Design review of a minibinder against a Mesorhizobium DUF3077 protein

The target is a DUF3077 domain-containing protein from Mesorhizobium sp. Root552, and the sequence used may be one domain of it: MSPFASKDYLGEPIIINKGHQLCALLKVCERTLRALDNVGAGPYRDSVESALCNTMELAEDLAADLLSALETVQPREGAKS

The starting design is a minibinder of 78 residues in four helices: SRSARSIRSLLRRLSRVLARIIERSDFDRDSLRSRGERLDEAADDPRKLLQAAMEILGSGGLPPSRARAVKVAFEALL

In silico complex, binder last:
Amino acid sequence: MSPFASKDYLGEPIIINKGHQLCALLKVCERTLRALDNVGAGPYRDSVESALCNTMELAEDLAADLLSALETVQPREGAKS
Amino acid sequence: SRSARSIRSLLRRLSRVLARIIERSDFDRDSLRSRGERLDEAADDPRKLLQAAMEILGSGGLPPSRARAVKVAFEALL
């Protein structure tokens, strides 16, 4: 049930921080995509799109790290190492 | 542009991944949900959203080059 076992006093494990970071990145990207509809073609729009791509790469990295951490702590199909 | 479509598609996929992480992670689901709601409230105010996001990213030790990329993307909100 709890993939991280009971916490003694860890407070905020690294996986919690990555979850918050992923959530923040997705919100920023979603808001920026909405705003981008009002930005015409040009160097500014190109710069924003490039920054969005880089930000989404960071989001992918965070998601991969989170999924890997969940698999390591408590695998669903038994003791998968 | 086509970059925006690609980013939107990836955003949908990663949002589903986040939802699954929350479902599988039983340890602090309320904290992840609560902070998501704070970001949703801030999303109506671009300056508040930037502040909240940068605080969260900074607490995780985000490299400065990545932080700058987020800031540049956020500036389109202004």

The site lies mostly on two helical stretches of the target, roughly I15 to D37 and Y44 to E71. It is rich in leucine, with charged residues such as K27, R31, E60 and D61 among the nonpolar ones. All structures and binding outcomes here are computed predictions, not measurements. Each mutant is compared with the parent sequence, meaning the best design up to that point.

The mutant S3A, R24V, L32H is predicted to have lower affinity. In the parent, binder S3 lies against target E49, R24 against target L70 and close to the like-charged R76, and L32 against target H20. Valine would remove that repulsion, but the mutant cannot be placed reliably on the target, so the cause of the loss is unclear. The starting design remains the parent.

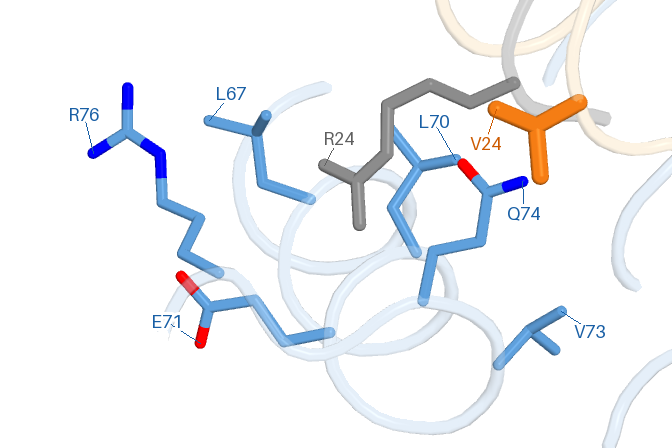
R24V near target L70, E71 and R76, with the old side chain gray, the new one orange and target residues blue. Dashes in these pictures mark polar contacts in a single prediction; the text goes by what most predictions agree on, which may be fewer bonds.

L10F with A73G leaves the design a much weaker binder in the prediction. Binder L10 in helix 1 normally rests on target M56 and E60, and A73 in helix 4 on target A51. The mutant has no dependable bound structure. The ring may crowd its site, or glycine may loosen helix 4, and neither mutation is kept.

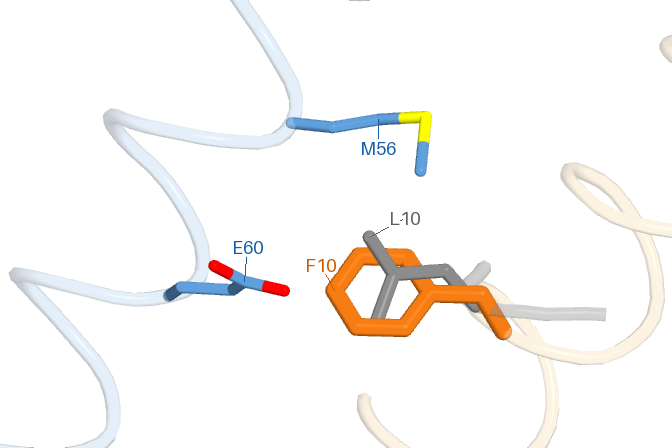
L10F beside target M56 and E60.

The binder bearing I7L, A53V and F74A is predicted to stick to the target far better than the parent. L7 retains the contacts of isoleucine with target L33, L52 and C53 and also reaches M56. In helix 3, V53 sits firmly against target A24 and V28, which alanine only grazes, while A74 still meets target V28 without the ring. Elsewhere, binder D44 gains a salt bridge to target R31. A closer nonpolar fit is a plausible explanation, though no single mutation can be credited. All three enter the parent sequence.

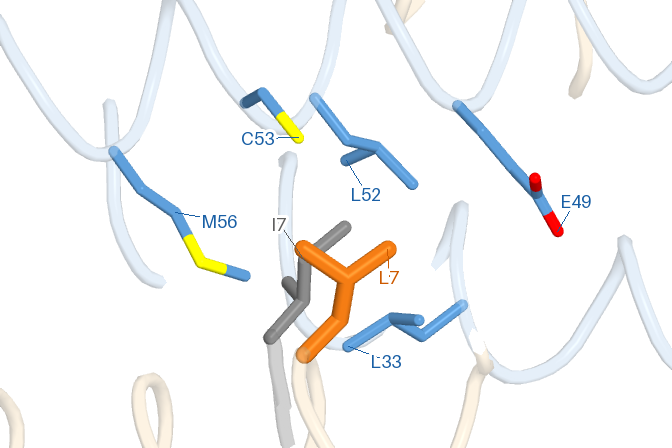
I7L among target L33, E49, L52, C53 and M56.

With A4G, L11M and L57V, modelled target engagement is greatly reduced. In the parent, A4 has only glancing contact, but L11 nestles among target L26, C29, E30 and L33, and L57 covers target Q21 and L25. The mutant's placement is too uncertain to show new contacts. Reshaping both leucines may spoil their fit, and glycine may destabilize helix 1. The parent stays.

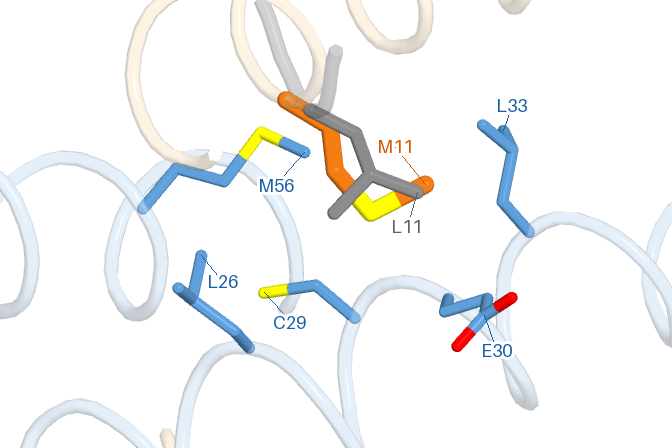
L11M among target L26, C29, E30, L33 and M56.

L10M and S59R together are expected to strengthen the complex. M10 stays on target M56 but leaves E60. At the end of helix 3, where serine has no lasting contact, R59 reaches target L10 and forms a backbone hydrogen bond with target N17. Binder R24 also gains a salt bridge to target E71, and binder F27 meets target L70. The wider reach of the interface may explain the gain, and both mutations are carried forward.

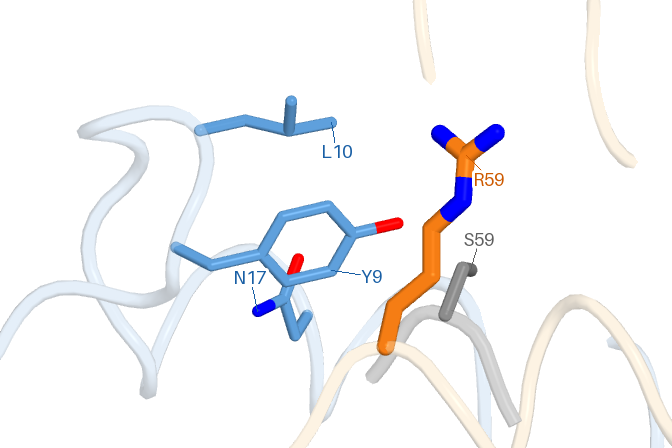
S59R near target Y9, L10 and N17.

After S31R and A73V, the predicted affinity is much lower. Binder position 31 in helix 2 trades a hydrogen bond to target H20 for a salt bridge to E12. V73 keeps the contacts of alanine and adds packing against target V28 and T32. Meanwhile, binder R35 loses target C23, and binder A43 and L49 both lose target K27. These losses may outweigh the new contacts, and the pair is dropped.

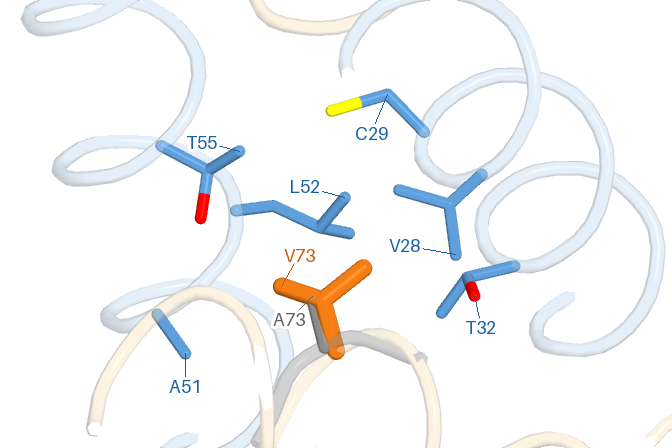
A73V with target V28, T32, A51 and L52.

The mutant L7R, R29L, L32M is predicted to lose a great deal of affinity. In the parent, L7 lies among target L33, E49, L52, C53 and M56, R29 has no stable partner, and L32 touches target G19 and H20. No trustworthy complex emerges for the mutant. A charge in the largely nonpolar site of L7 is a reasonable suspect, but its effect is not isolated. The parent is unchanged.

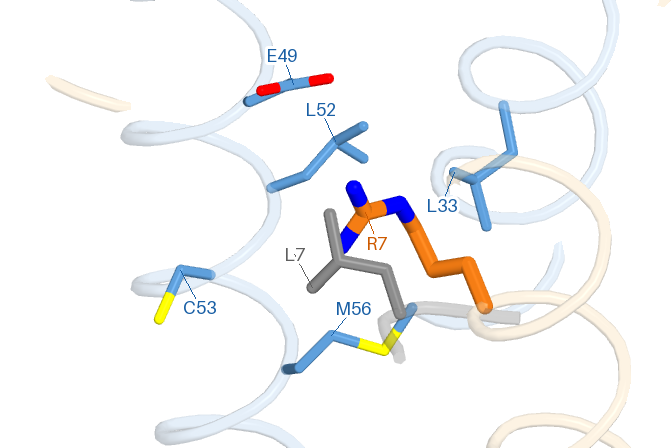
L7R laid onto the parent's pose, among target L33, E49, L52, C53 and M56.

R35Y, L62I and A73V make the design a stronger binder in the model. Y35 gives up the hydrogen bond of arginine to target H20, but still lies against H20 and C23 and adds target F4. In the binder loop, I62 keeps target L58 and adds Q21. V73 again extends onto target V28 and T32. Since A73V also appears in a much weaker mutant, the accompanying mutations probably decide the difference. All three join the parent sequence.

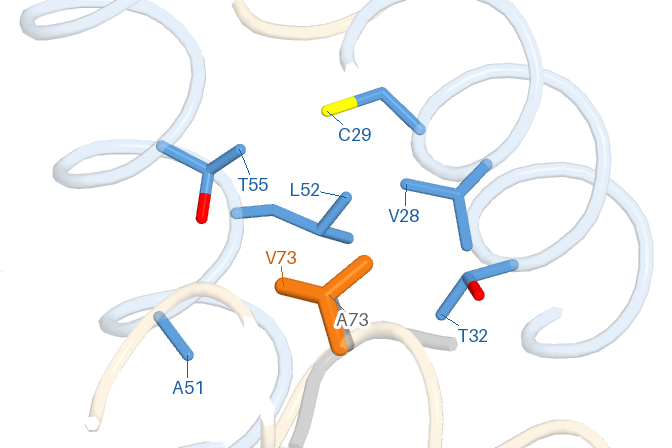
A73V surrounded by target V28, C29, T32, A51, L52 and T55.

The computed effect of L14F with L39Y is a large drop in target engagement. F14 keeps target L26, M56, A59 and E60 and adds A63, while Y39 meets the same target residues as leucine, C23, A24 and K27. Along helix 1, however, binder L7, L18 and I21 lose target E49, L26 and A63 respectively. This suggests that the added bulk shifts the helix. Neither mutation is retained.

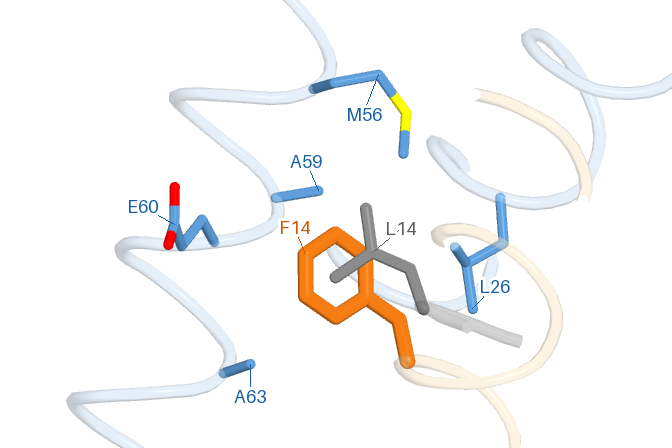
L14F against target L26, M56, A59, E60 and A63.

L14Y, V72F and A74Q are expected to weaken the complex severely. Besides the well-surrounded L14, they replace V72, which rests on target A51, and A74, which just brushes target V28. The mutant's binding mode is unresolved. Another loss with a ring at binder position 14 fits a site sized for leucine, although the larger side chains in helix 4 could also be responsible. The parent stands.

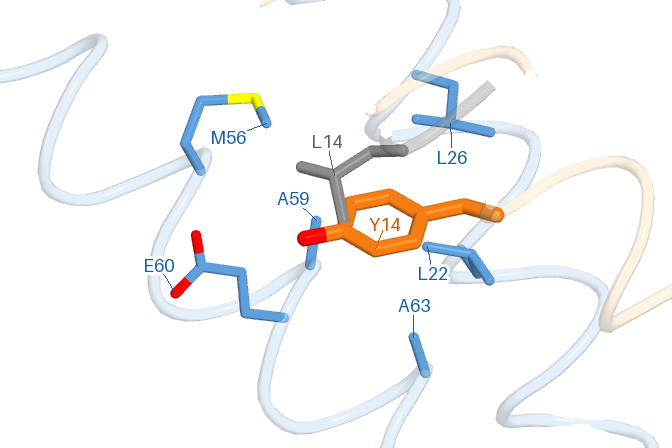
L14Y near target L22, L26, M56, A59, E60 and A63.

After A42S and L77F, the modelled affinity is lower. Binder position 42 makes no persistent contact as either residue, and F77 lies on target R31 and T32 just as leucine does. The contacts do not explain the loss, and the pair is not kept.

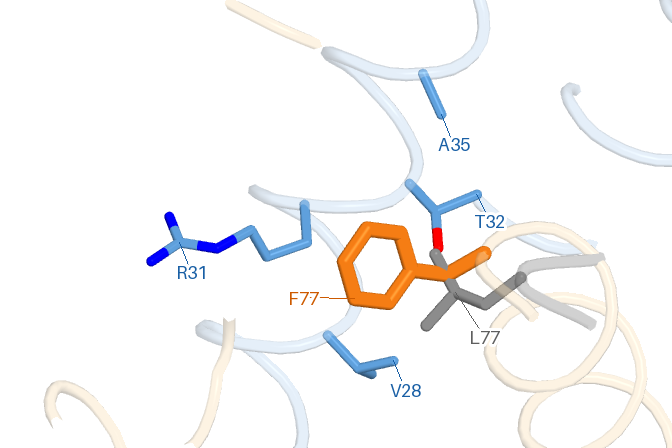
L77F beside target V28, R31, T32 and A35.

The mutant D28A, R59Q is predicted to roughly preserve affinity. A28 holds target I16 but releases I15, which binder F27 picks up. Q59 rests against target N17, whereas arginine in this parent lies on target H20 and hydrogen bonds to it. That bond appears dispensable in this setting, but with no clear gain the parent is retained.

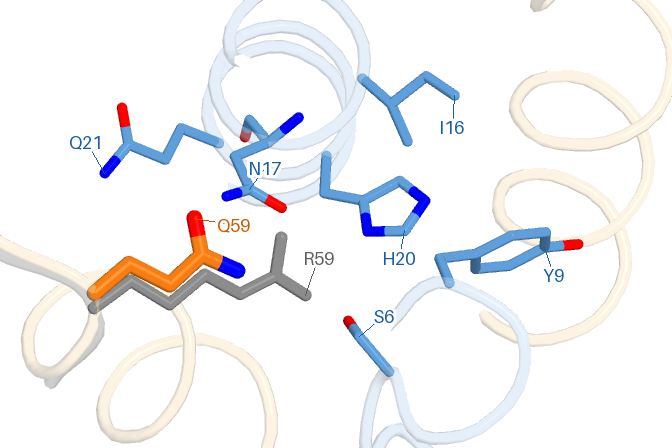
R59Q near target I16, N17, H20 and Q21.

R8I, R24Y and V73F leave the design a far weaker predicted binder. In the parent, R8 leans on target L33 and R24 on target L70, while V73 fits between target V28, T32, A51 and L52. The mutant finds no convincing position on the target. Phenylalanine may be too large for the space that valine fills, though the loss of the arginines could matter too. None is carried forward.

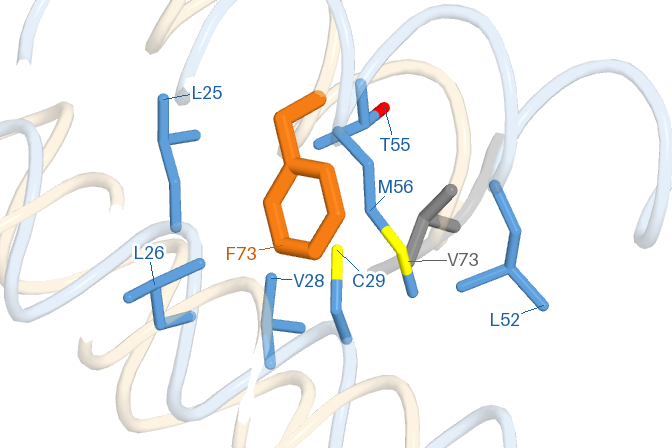
V73F laid onto the parent's pose, near target L25, V28, C29, L52 and T55.

The binder bearing R24F, S25I and E55Y is modelled as holding the target far less well than the parent. F24 stays on target L70, I25 settles against the same residue, and Y55 loses the faint contact of glutamate with target F4. In helix 2, binder Y35 and L39 lose target C23 and D28 loses target I15, although S31 gains a hydrogen bond to target H20. A disturbed helix 2 may account for the loss, and the parent stays.

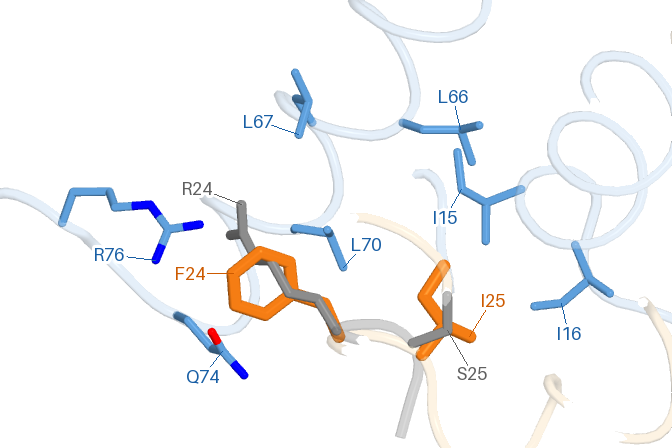
R24F and S25I near target I15, I16, L67 and L70.

With L18E, R24S and I56A, predicted target engagement is comparable to that of the parent. E18 meets target L22, C23 and L26 as leucine does, and S24 exchanges contact with target L70 for a backbone hydrogen bond to Q74. A56 keeps target Q21, including the backbone hydrogen bond, but loses H20, A24 and L25. Binder R8 gains a hydrogen bond to the backbone of target L33. The new bonds may compensate, but the contacts do not fully explain why a charge among nonpolar residues and reduced packing are tolerated. The mutations are not adopted.

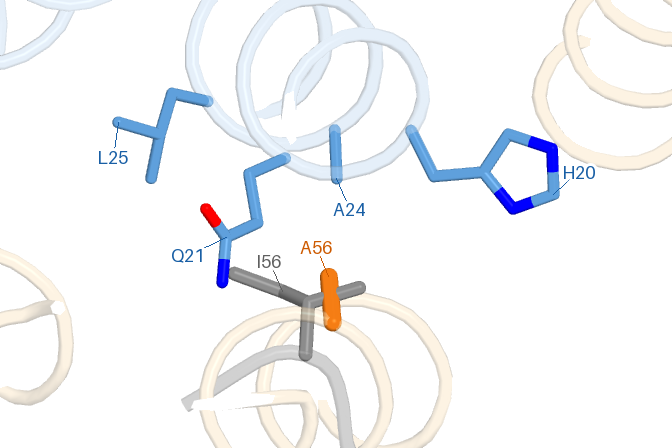
I56A beside target H20, Q21, A24 and L25.

L49E with G60Q is expected to weaken the complex greatly. Binder L49 in helix 3 spans target K27, V28 and R31, whereas E49 only skims K27 despite their opposite charges. In the loop, Q60 touches target Q21 but lacks the backbone hydrogen bond of glycine. The salt bridge from binder D44 to target R31 also disappears. Lost nonpolar cover, a less accommodating loop or both may be responsible, and the parent is kept.

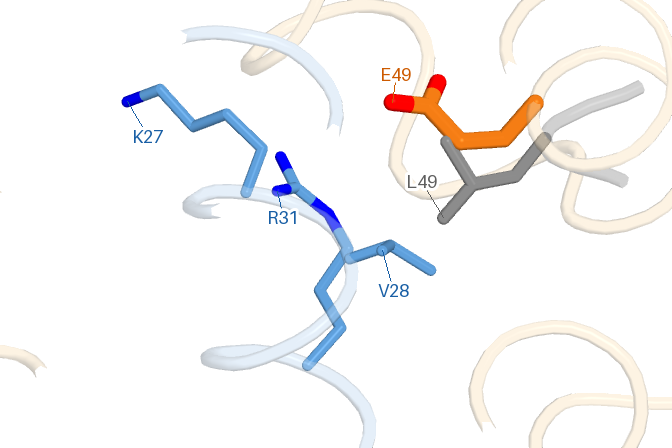
L49E beside target K27, V28 and R31.

The best design overall carries I7L, L10M, R35Y, A53V, S59R, L62I, A73V and F74A. It has a confidently modelled interface and is predicted to bind far better than the start. Its sequence is: SRSARSLRSMLRRLSRVLARIIERSDFDRDSLRSYGERLDEAADDPRKLLQAVMEILGRGGIPPSRARAVKVVAEALL

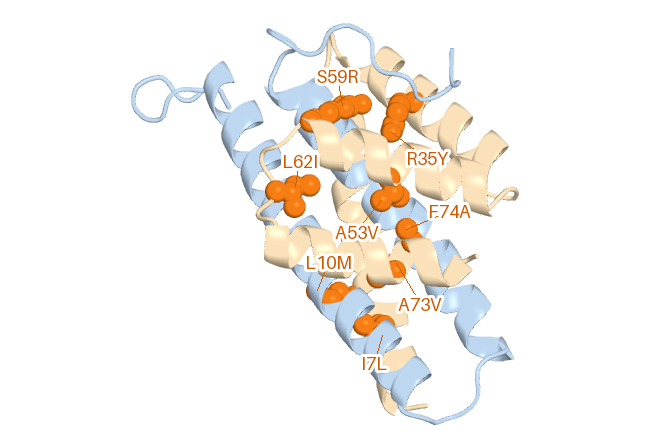
The whole final complex, with the target pale blue, the binder pale orange and the side chains that differ from the start as orange spheres.

The predictions favor a binder that covers the target helices with medium-sized aliphatic side chains. In helix 1, L7, M10, L11, L14 and I21 follow a surface that includes target L26, L33, L52, M56 and L70. From helices 3 and 4, L49, V53 and V73 gather around target V28, with a small alanine at binder position 74 and L77 on target R31 and T32. Binder Y35 supplies a ring against target F4, H20 and C23, while G60 and I62 in the loop meet target Q21. Salt bridges join binder R13, D40, D44 and R66 to target E60, K27, R31 and D61 respectively, although no mutant changes those binder residues.

The predictions disfavor aromatic residues at binder positions 14, 24 and 73 and, on single examples, at 10, 39 and 77. They also count against charges at 7 and 49, arginine at 31, glycine at 73 and glutamine in place of G60. Binder positions 18, 28, 56 and 59 appear more forgiving. Every mutant combines several mutations, so each of these preferences is an inference about a group of changes, and the warning against a ring at 73 likewise rests on one mutant. Overall, the predictions favor modest changes in shape that add packing while keeping the neighbouring helices seated on the target.